Engineer: The target is acyl carrier protein from Pirellulaceae: MQDREVFEWLREKISQTRRIRPENVRMESSLAEDLVPDSFELIELVCEIEKKFGFSINYDDFAEIQSVGDVVDFIQHHSAAR

The starting minibinder is: MSRFESLANFLKRLIPVIRVSPSDLSFAQGEVAIVEQAADEGDDDSEEARDAFNLAFDTLMEIRRQQ

Analyst: All structures and binding effects here are computed, not measured.

Engineer: Does Arg3Leu + Phe10Met + Arg13Tyr, in the binder's first helix, reduce binding?

Analyst: Yes, predicted binding drops sharply, so we keep the starting design. There, Arg3 and Arg13 form salt bridges with target Glu44 and Glu50, while Phe10 rests against target Ile43. The variant has no reliable pose. Losing positive charges beside an acidic surface may hurt, but no single edit can be blamed.

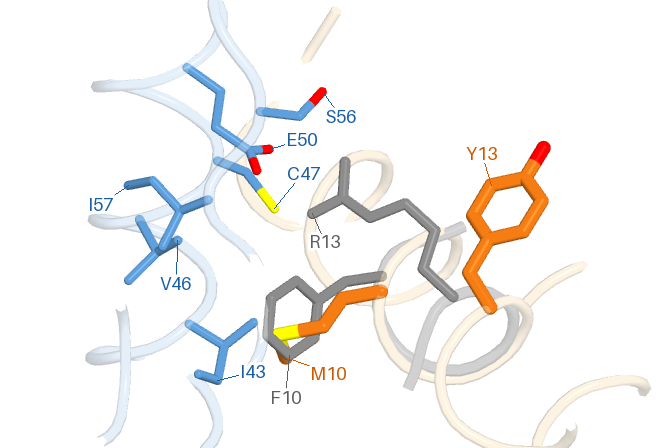
Phe10Met and Arg13Tyr overlaid on the earlier pose, old side chains gray and new orange, with target Ile43, Val46, Cys47, Glu50, Ser56 and Ile57 blue. Here and below, any dashes link polar atoms that lie close in one sampled model; the text goes by what most predictions agree on, which may be fewer bonds.

Engineer: What does Ser6Asp + Gln29Glu + Arg64Ala do to the strength of the complex?

Analyst: It strengthens it in the prediction, and this becomes the working design. In helix 1, Asp6 keeps serine's contact with target Cys47 and adds a salt bridge to target Lys51, a plausible contributor. Position 29 in helix 2 makes no lasting contact, and position 64 in helix 3 still touches target Tyr59.

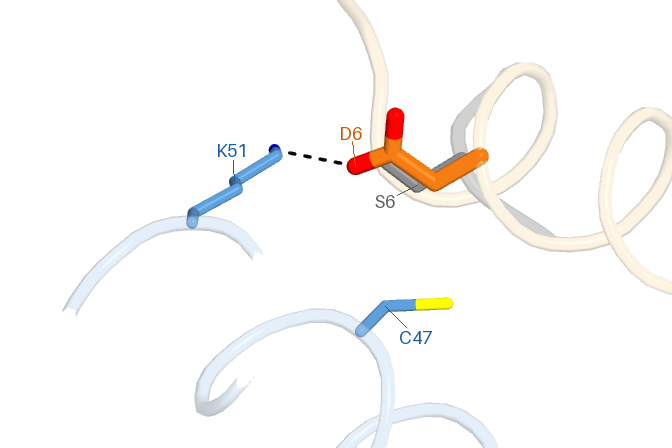
Ser6Asp with target Cys47 and Lys51.

Engineer: How does predicted affinity change with Phe10Ile + Phe57Asn?

Analyst: It falls steeply, and the edits are dropped. Both phenylalanines lie against target Ile43, and Phe57, in helix 3, also meets target Ser39 and Phe62. No dependable pose emerges, perhaps because smaller side chains, one polar, cover this largely hydrophobic patch poorly.

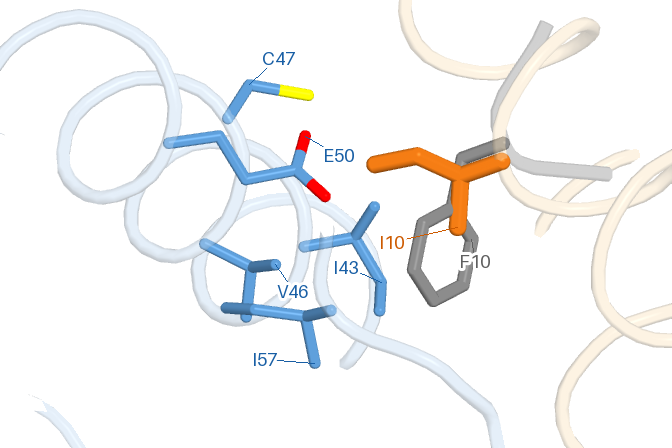
Phe10Ile with target Ile43, Val46, Cys47, Glu50 and Ile57.

Engineer: How does Gln66Asn stack up against the working design?

Analyst: Roughly level in predicted binding, so Gln66 stays. Neither amide, near the end of helix 3, holds a contact with the target.

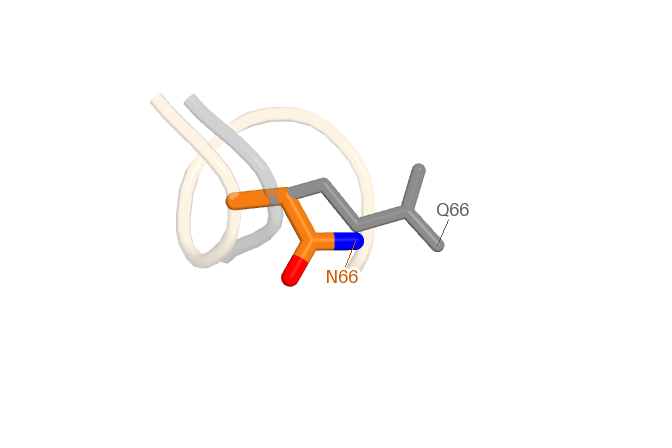
Gln66Asn, with no target residue close enough to draw.

Engineer: Would you expect Phe4Lys + Phe53Asn + Phe57Trp to help the binder engage?

Analyst: No, it is predicted to hinder engagement severely, and we discard it. Phe4 in helix 1 and Phe53 in helix 3 both sit against target Phe40, and Phe53 joins Phe57 on target Ile43. Polar replacements may spoil that packing, or tryptophan may crowd it, but the variant cannot be placed reliably.

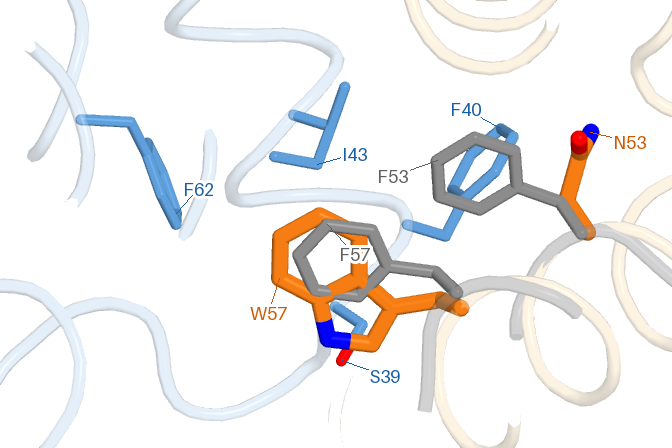
Phe57Trp and Phe53Asn overlaid on the earlier pose, with target Ser39, Phe40, Ile43 and Phe62.

Engineer: Is binding lower or higher after Phe10Tyr + Arg65Ala?

Analyst: Higher, as modelled, and both edits carry forward. Where Phe10 meets only target Ile43, Tyr10 also reaches target Val46, Cys47 and Phe62 and hydrogen-bonds to the backbone of target Ile57. Its hydroxyl may anchor the ring. Ala65, in helix 3, just grazes target Tyr59, while binder Arg50 and Met61 gain packing against target Glu41 and Phe62. This variant alone cannot divide the credit.

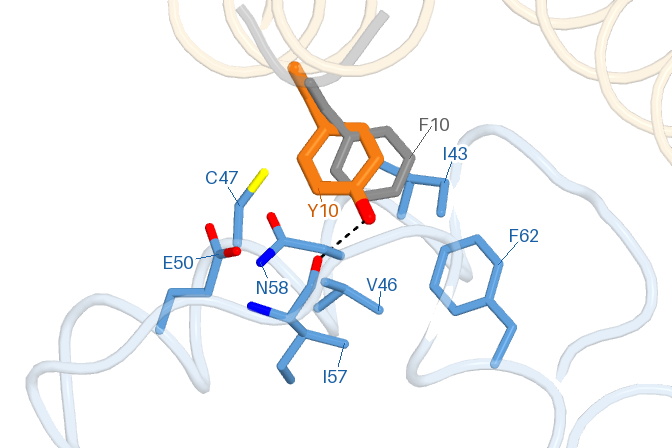
Phe10Tyr with target Ile43, Val46, Cys47, Glu50, Ile57, Asn58 and Phe62.

Engineer: Does Phe4Arg + Arg50Val + Ala65Val reduce binding?

Analyst: Yes, greatly in the prediction, so none is kept. Valine cannot replace the salt bridges from Arg50, in helix 3, to target Asp38 and Glu41. Arg4 puts a charge where a ring meets target Phe40, and Val65 enlarges a peripheral residue. Without a trustworthy pose, the cause stays uncertain.

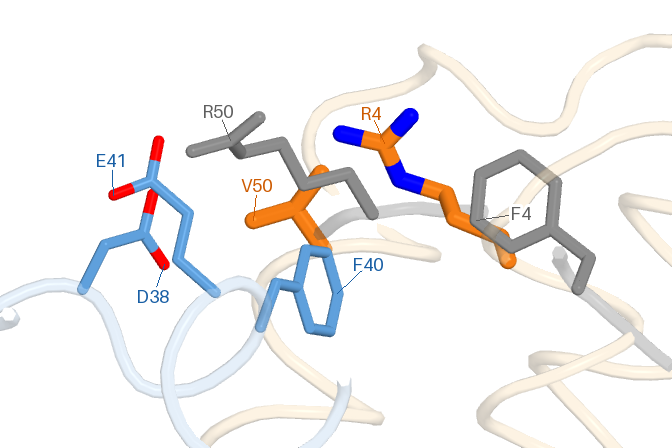
Arg50Val and Phe4Arg with target Asp38, Phe40 and Glu41.

Engineer: What does Phe53Leu + Asn54Ser + Met61Tyr, all in helix 3, do to the complex?

Analyst: It weakens the modelled complex, and the working design stands. Leu53 keeps target Phe40 and Ile43 but loses Ser39. The shorter Ser54 still bonds to the backbone of target Phe40, but gives up packing there and the hydrogen bond to target Asp38. Tyr61 keeps methionine's partners, while binder Arg50 loses its bridge to target Glu41. Together, these suggest a looser fit.

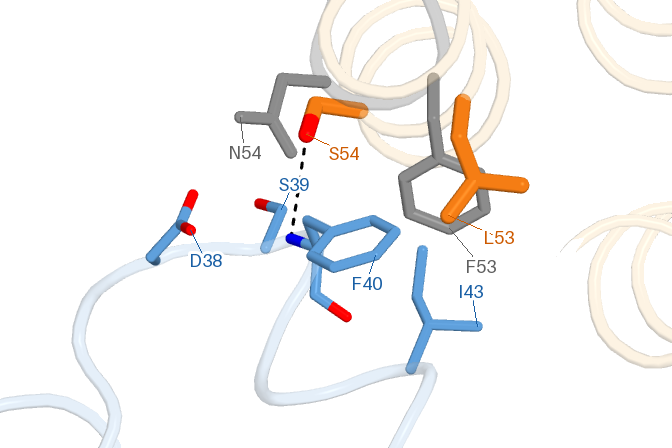
Phe53Leu and Asn54Ser with target Asp38, Ser39, Phe40 and Ile43.

Engineer: Describe the change in predicted affinity from Leu7Lys.

Analyst: It holds steady, so Leu7 remains in helix 1. Lysine's long chain preserves the packing against target Phe40, Ile43 and Glu44 and adds a salt bridge to Glu44. The cost of partly burying a charge may cancel that gain.

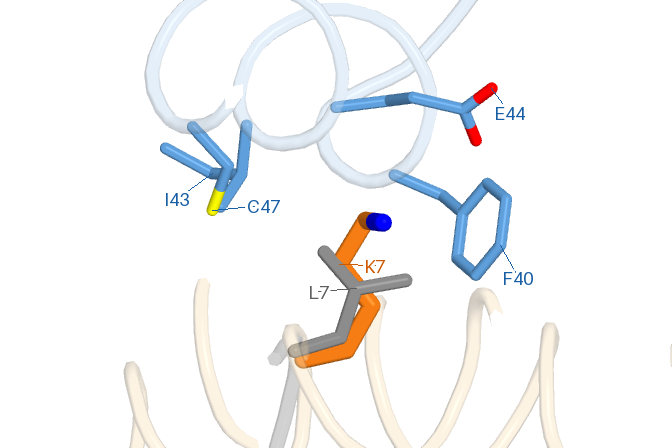
Leu7Lys with target Phe40, Ile43, Glu44 and Cys47.

Engineer: How does Phe53Leu + Asp58Asn compare with the working design?

Analyst: Behind it on predicted binding, so we set it aside. Asn58, in helix 3, retains aspartate's hydrogen bond to target Ser39, but Leu53 again loses touch with that serine. The larger ring may fit better, though Phe53Leu is not isolated here either.

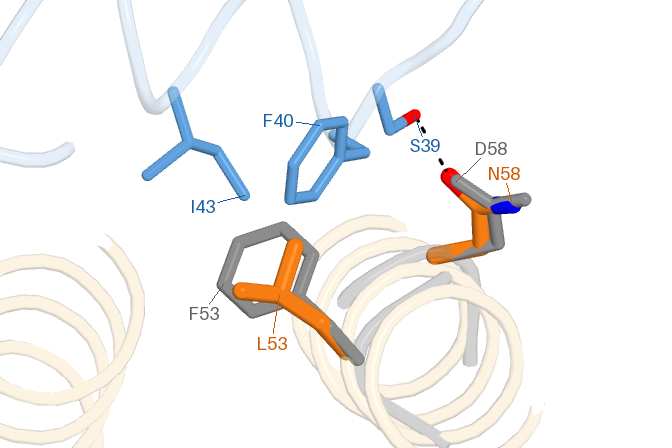
Phe53Leu and Asp58Asn with target Ser39, Phe40 and Ile43.

Engineer: Would you expect Phe4Leu to help?

Analyst: Yes, it is predicted to help, and it joins the working design. Leucine still covers target Phe40, while binder Asn54 gains packing against target Asp38 and a hydrogen bond to the backbone of target Ser39. A smaller hydrophobic residue may let helix 3 settle closer.

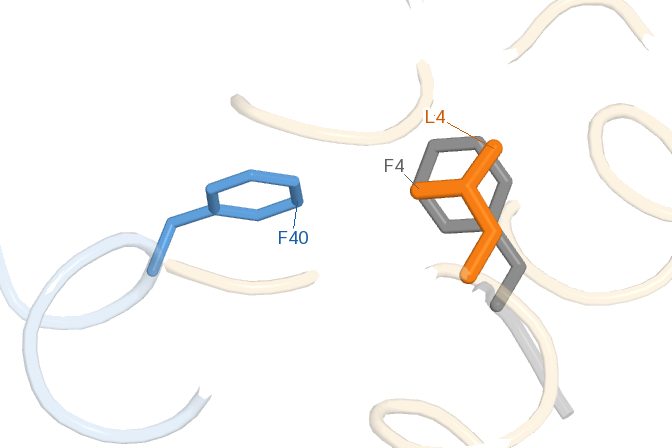
Phe4Leu with target Phe40.

Engineer: Is binding lower or higher after Tyr10Thr + Phe57Leu + Met61Gln?

Analyst: Far lower by prediction, and nothing carries forward. The variant has no credible pose. It removes the rings flanking target Ile43 and makes position 61 polar beside target Tyr59 and Phe62, probably stripping away too much hydrophobic contact.

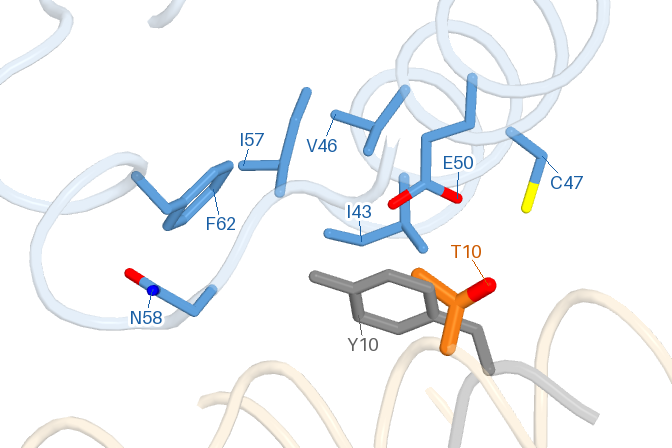
Tyr10Thr with target Ile43, Val46, Cys47, Glu50, Ile57, Asn58 and Phe62.

Engineer: Does Tyr10Lys + Arg13Lys + Arg50Ile reduce binding?

Analyst: Yes, computed binding falls a long way, so we drop the variant. Lys10 keeps the backbone bond to target Ile57 and bridges to target Glu50, but loses Val46. Lys13 gives up arginine's links to target Glu50 and Ile57. Ile50 retains target Phe40 without the bridges to Asp38 and Glu41. The new charge pair apparently cannot repay those losses.

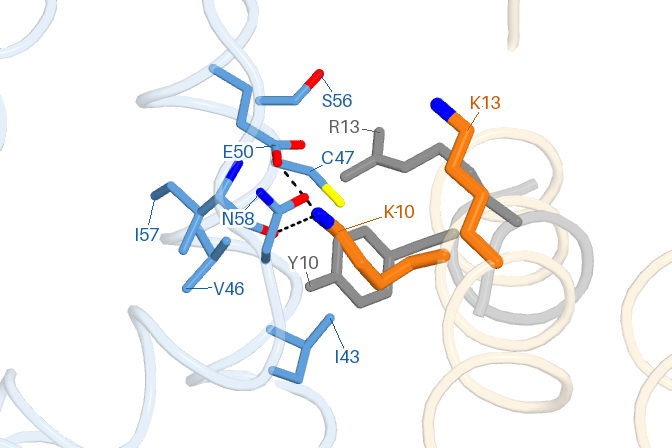
Tyr10Lys and Arg13Lys with target Ile43, Val46, Cys47, Glu50, Ser56, Ile57 and Asn58.

Engineer: What does Pro16Ala + Asp40Arg + Leu60Tyr do to the strength of the complex?

Analyst: It strengthens the predicted complex and becomes the working design. These positions, in helices 1, 2 and 3 respectively, make no stable target contact before or after, so direct contacts don't explain it. Binder Arg3 does gain packing against target Glu44. Removing proline might steady helix 1, and added positive charge might suit an acidic target.

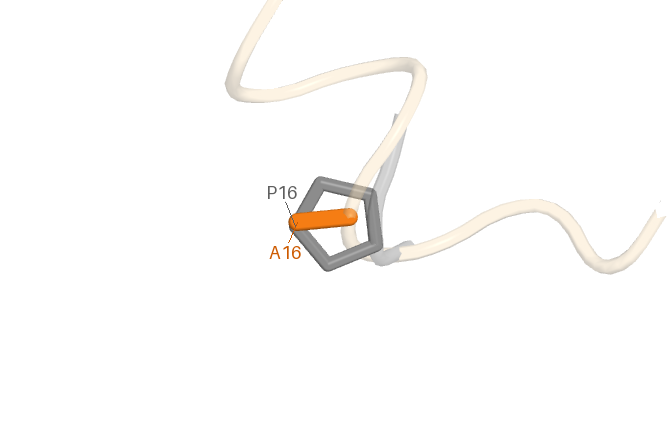
Pro16Ala, with no target residue close enough to draw.

Engineer: How does predicted affinity respond to Arg3Lys + Tyr10Ile + Ala64Met?

Analyst: It falls sharply, and the edits are discarded. Lys3 preserves the bridge to target Glu44. Ile10 picks up target Glu50 but loses Phe62 and the Ile57 backbone bond. Met64 only brushes target Tyr59, which also loses binder Leu14 and Ile18. Either region could account for the decline.

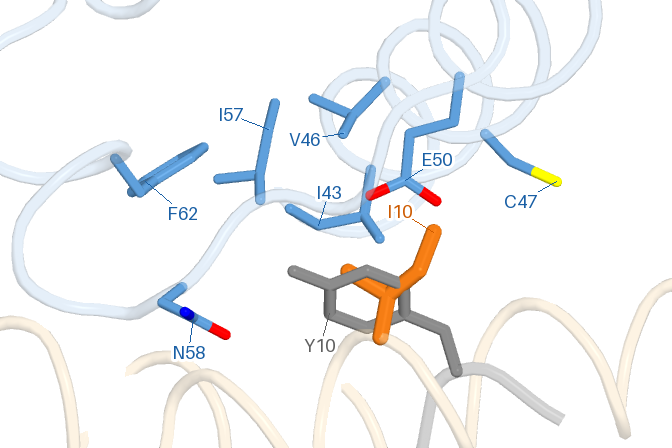
Tyr10Ile with target Ile43, Val46, Cys47, Glu50, Ile57, Asn58 and Phe62.

Engineer: How does Leu7Lys stack up against this working design?

Analyst: Roughly level again in the prediction, so leucine stays. Lys7 bridges to target Glu44 but now loses target Ile43, seemingly an even trade.

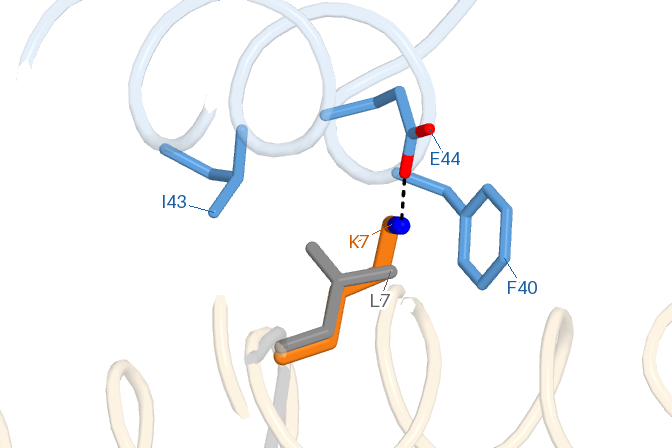
Leu7Lys with target Phe40, Ile43 and Glu44.

Engineer: Would you expect Tyr10Phe to help engagement?

Analyst: No, it is expected to hinder it badly, so Tyr10 stays. Phenylalanine still meets target Ile43, Val46 and Cys47, but loses Phe62 and the Ile57 backbone bond. Binder Val17 also slips off target Tyr59. Only the hydroxyl is removed, which supports its role as an anchor.

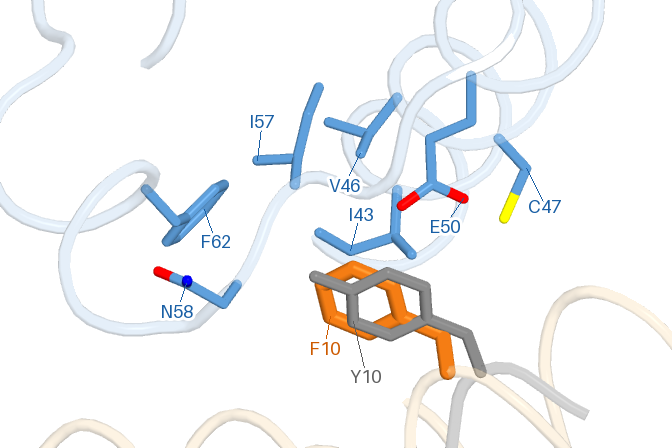
Tyr10Phe with target Ile43, Val46, Cys47, Glu50, Ile57, Asn58 and Phe62.

Engineer: Which design is best overall?

Analyst: The one carrying Phe4Leu + Ser6Asp + Phe10Tyr + Pro16Ala + Gln29Glu + Asp40Arg + Leu60Tyr + Arg64Ala + Arg65Ala. It is predicted to bind far better than the start, with a confidently modelled interface: MSRLEDLANYLKRLIAVIRVSPSDLSFAEGEVAIVEQAAREGDDDSEEARDAFNLAFDTYMEIAAQQ

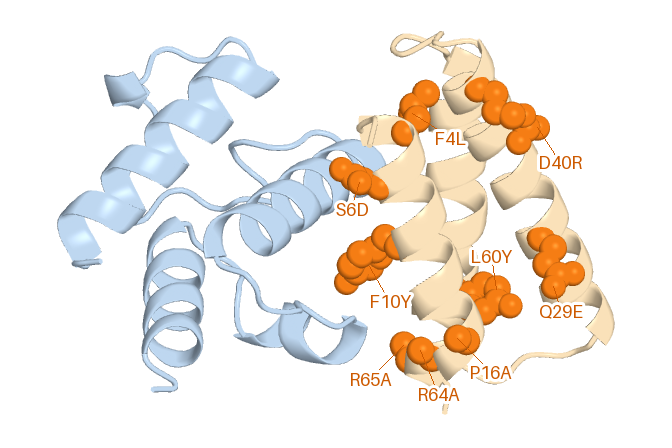
The final complex, target pale blue and binder pale orange, with side chains that differ from the start as orange spheres.

Engineer: What does this target want from a binder?

Analyst: The predictions favor hydrophobic cover for target Phe40, Ile43 and Phe62, supplied by binder Leu4, Leu7, Phe53, Phe57 and Met61, with binder Leu14, Val17 and Ile18 against target Tyr59. The clearest preferences are tyrosine at binder position 10, bonding to the target's Ile57 backbone, and leucine over phenylalanine at binder position 4.

Around that core, they favor complementary polar groups: binder Arg3, Arg13 and Arg50 facing the target's acids, Asp6 pairing with target Lys51, and binder Asn54 and Asp58 hydrogen-bonding around target Asp38 and Ser39. Lysine at binder position 7 is tolerated but adds no predicted benefit.

They argue against removing the binder's Tyr10 hydroxyl. Less certainly, since those edits come in groups, they also disfavor shrinking its Phe53 or Phe57, putting a positive charge at position 4, or giving up the salt bridges of Arg13 and Arg50.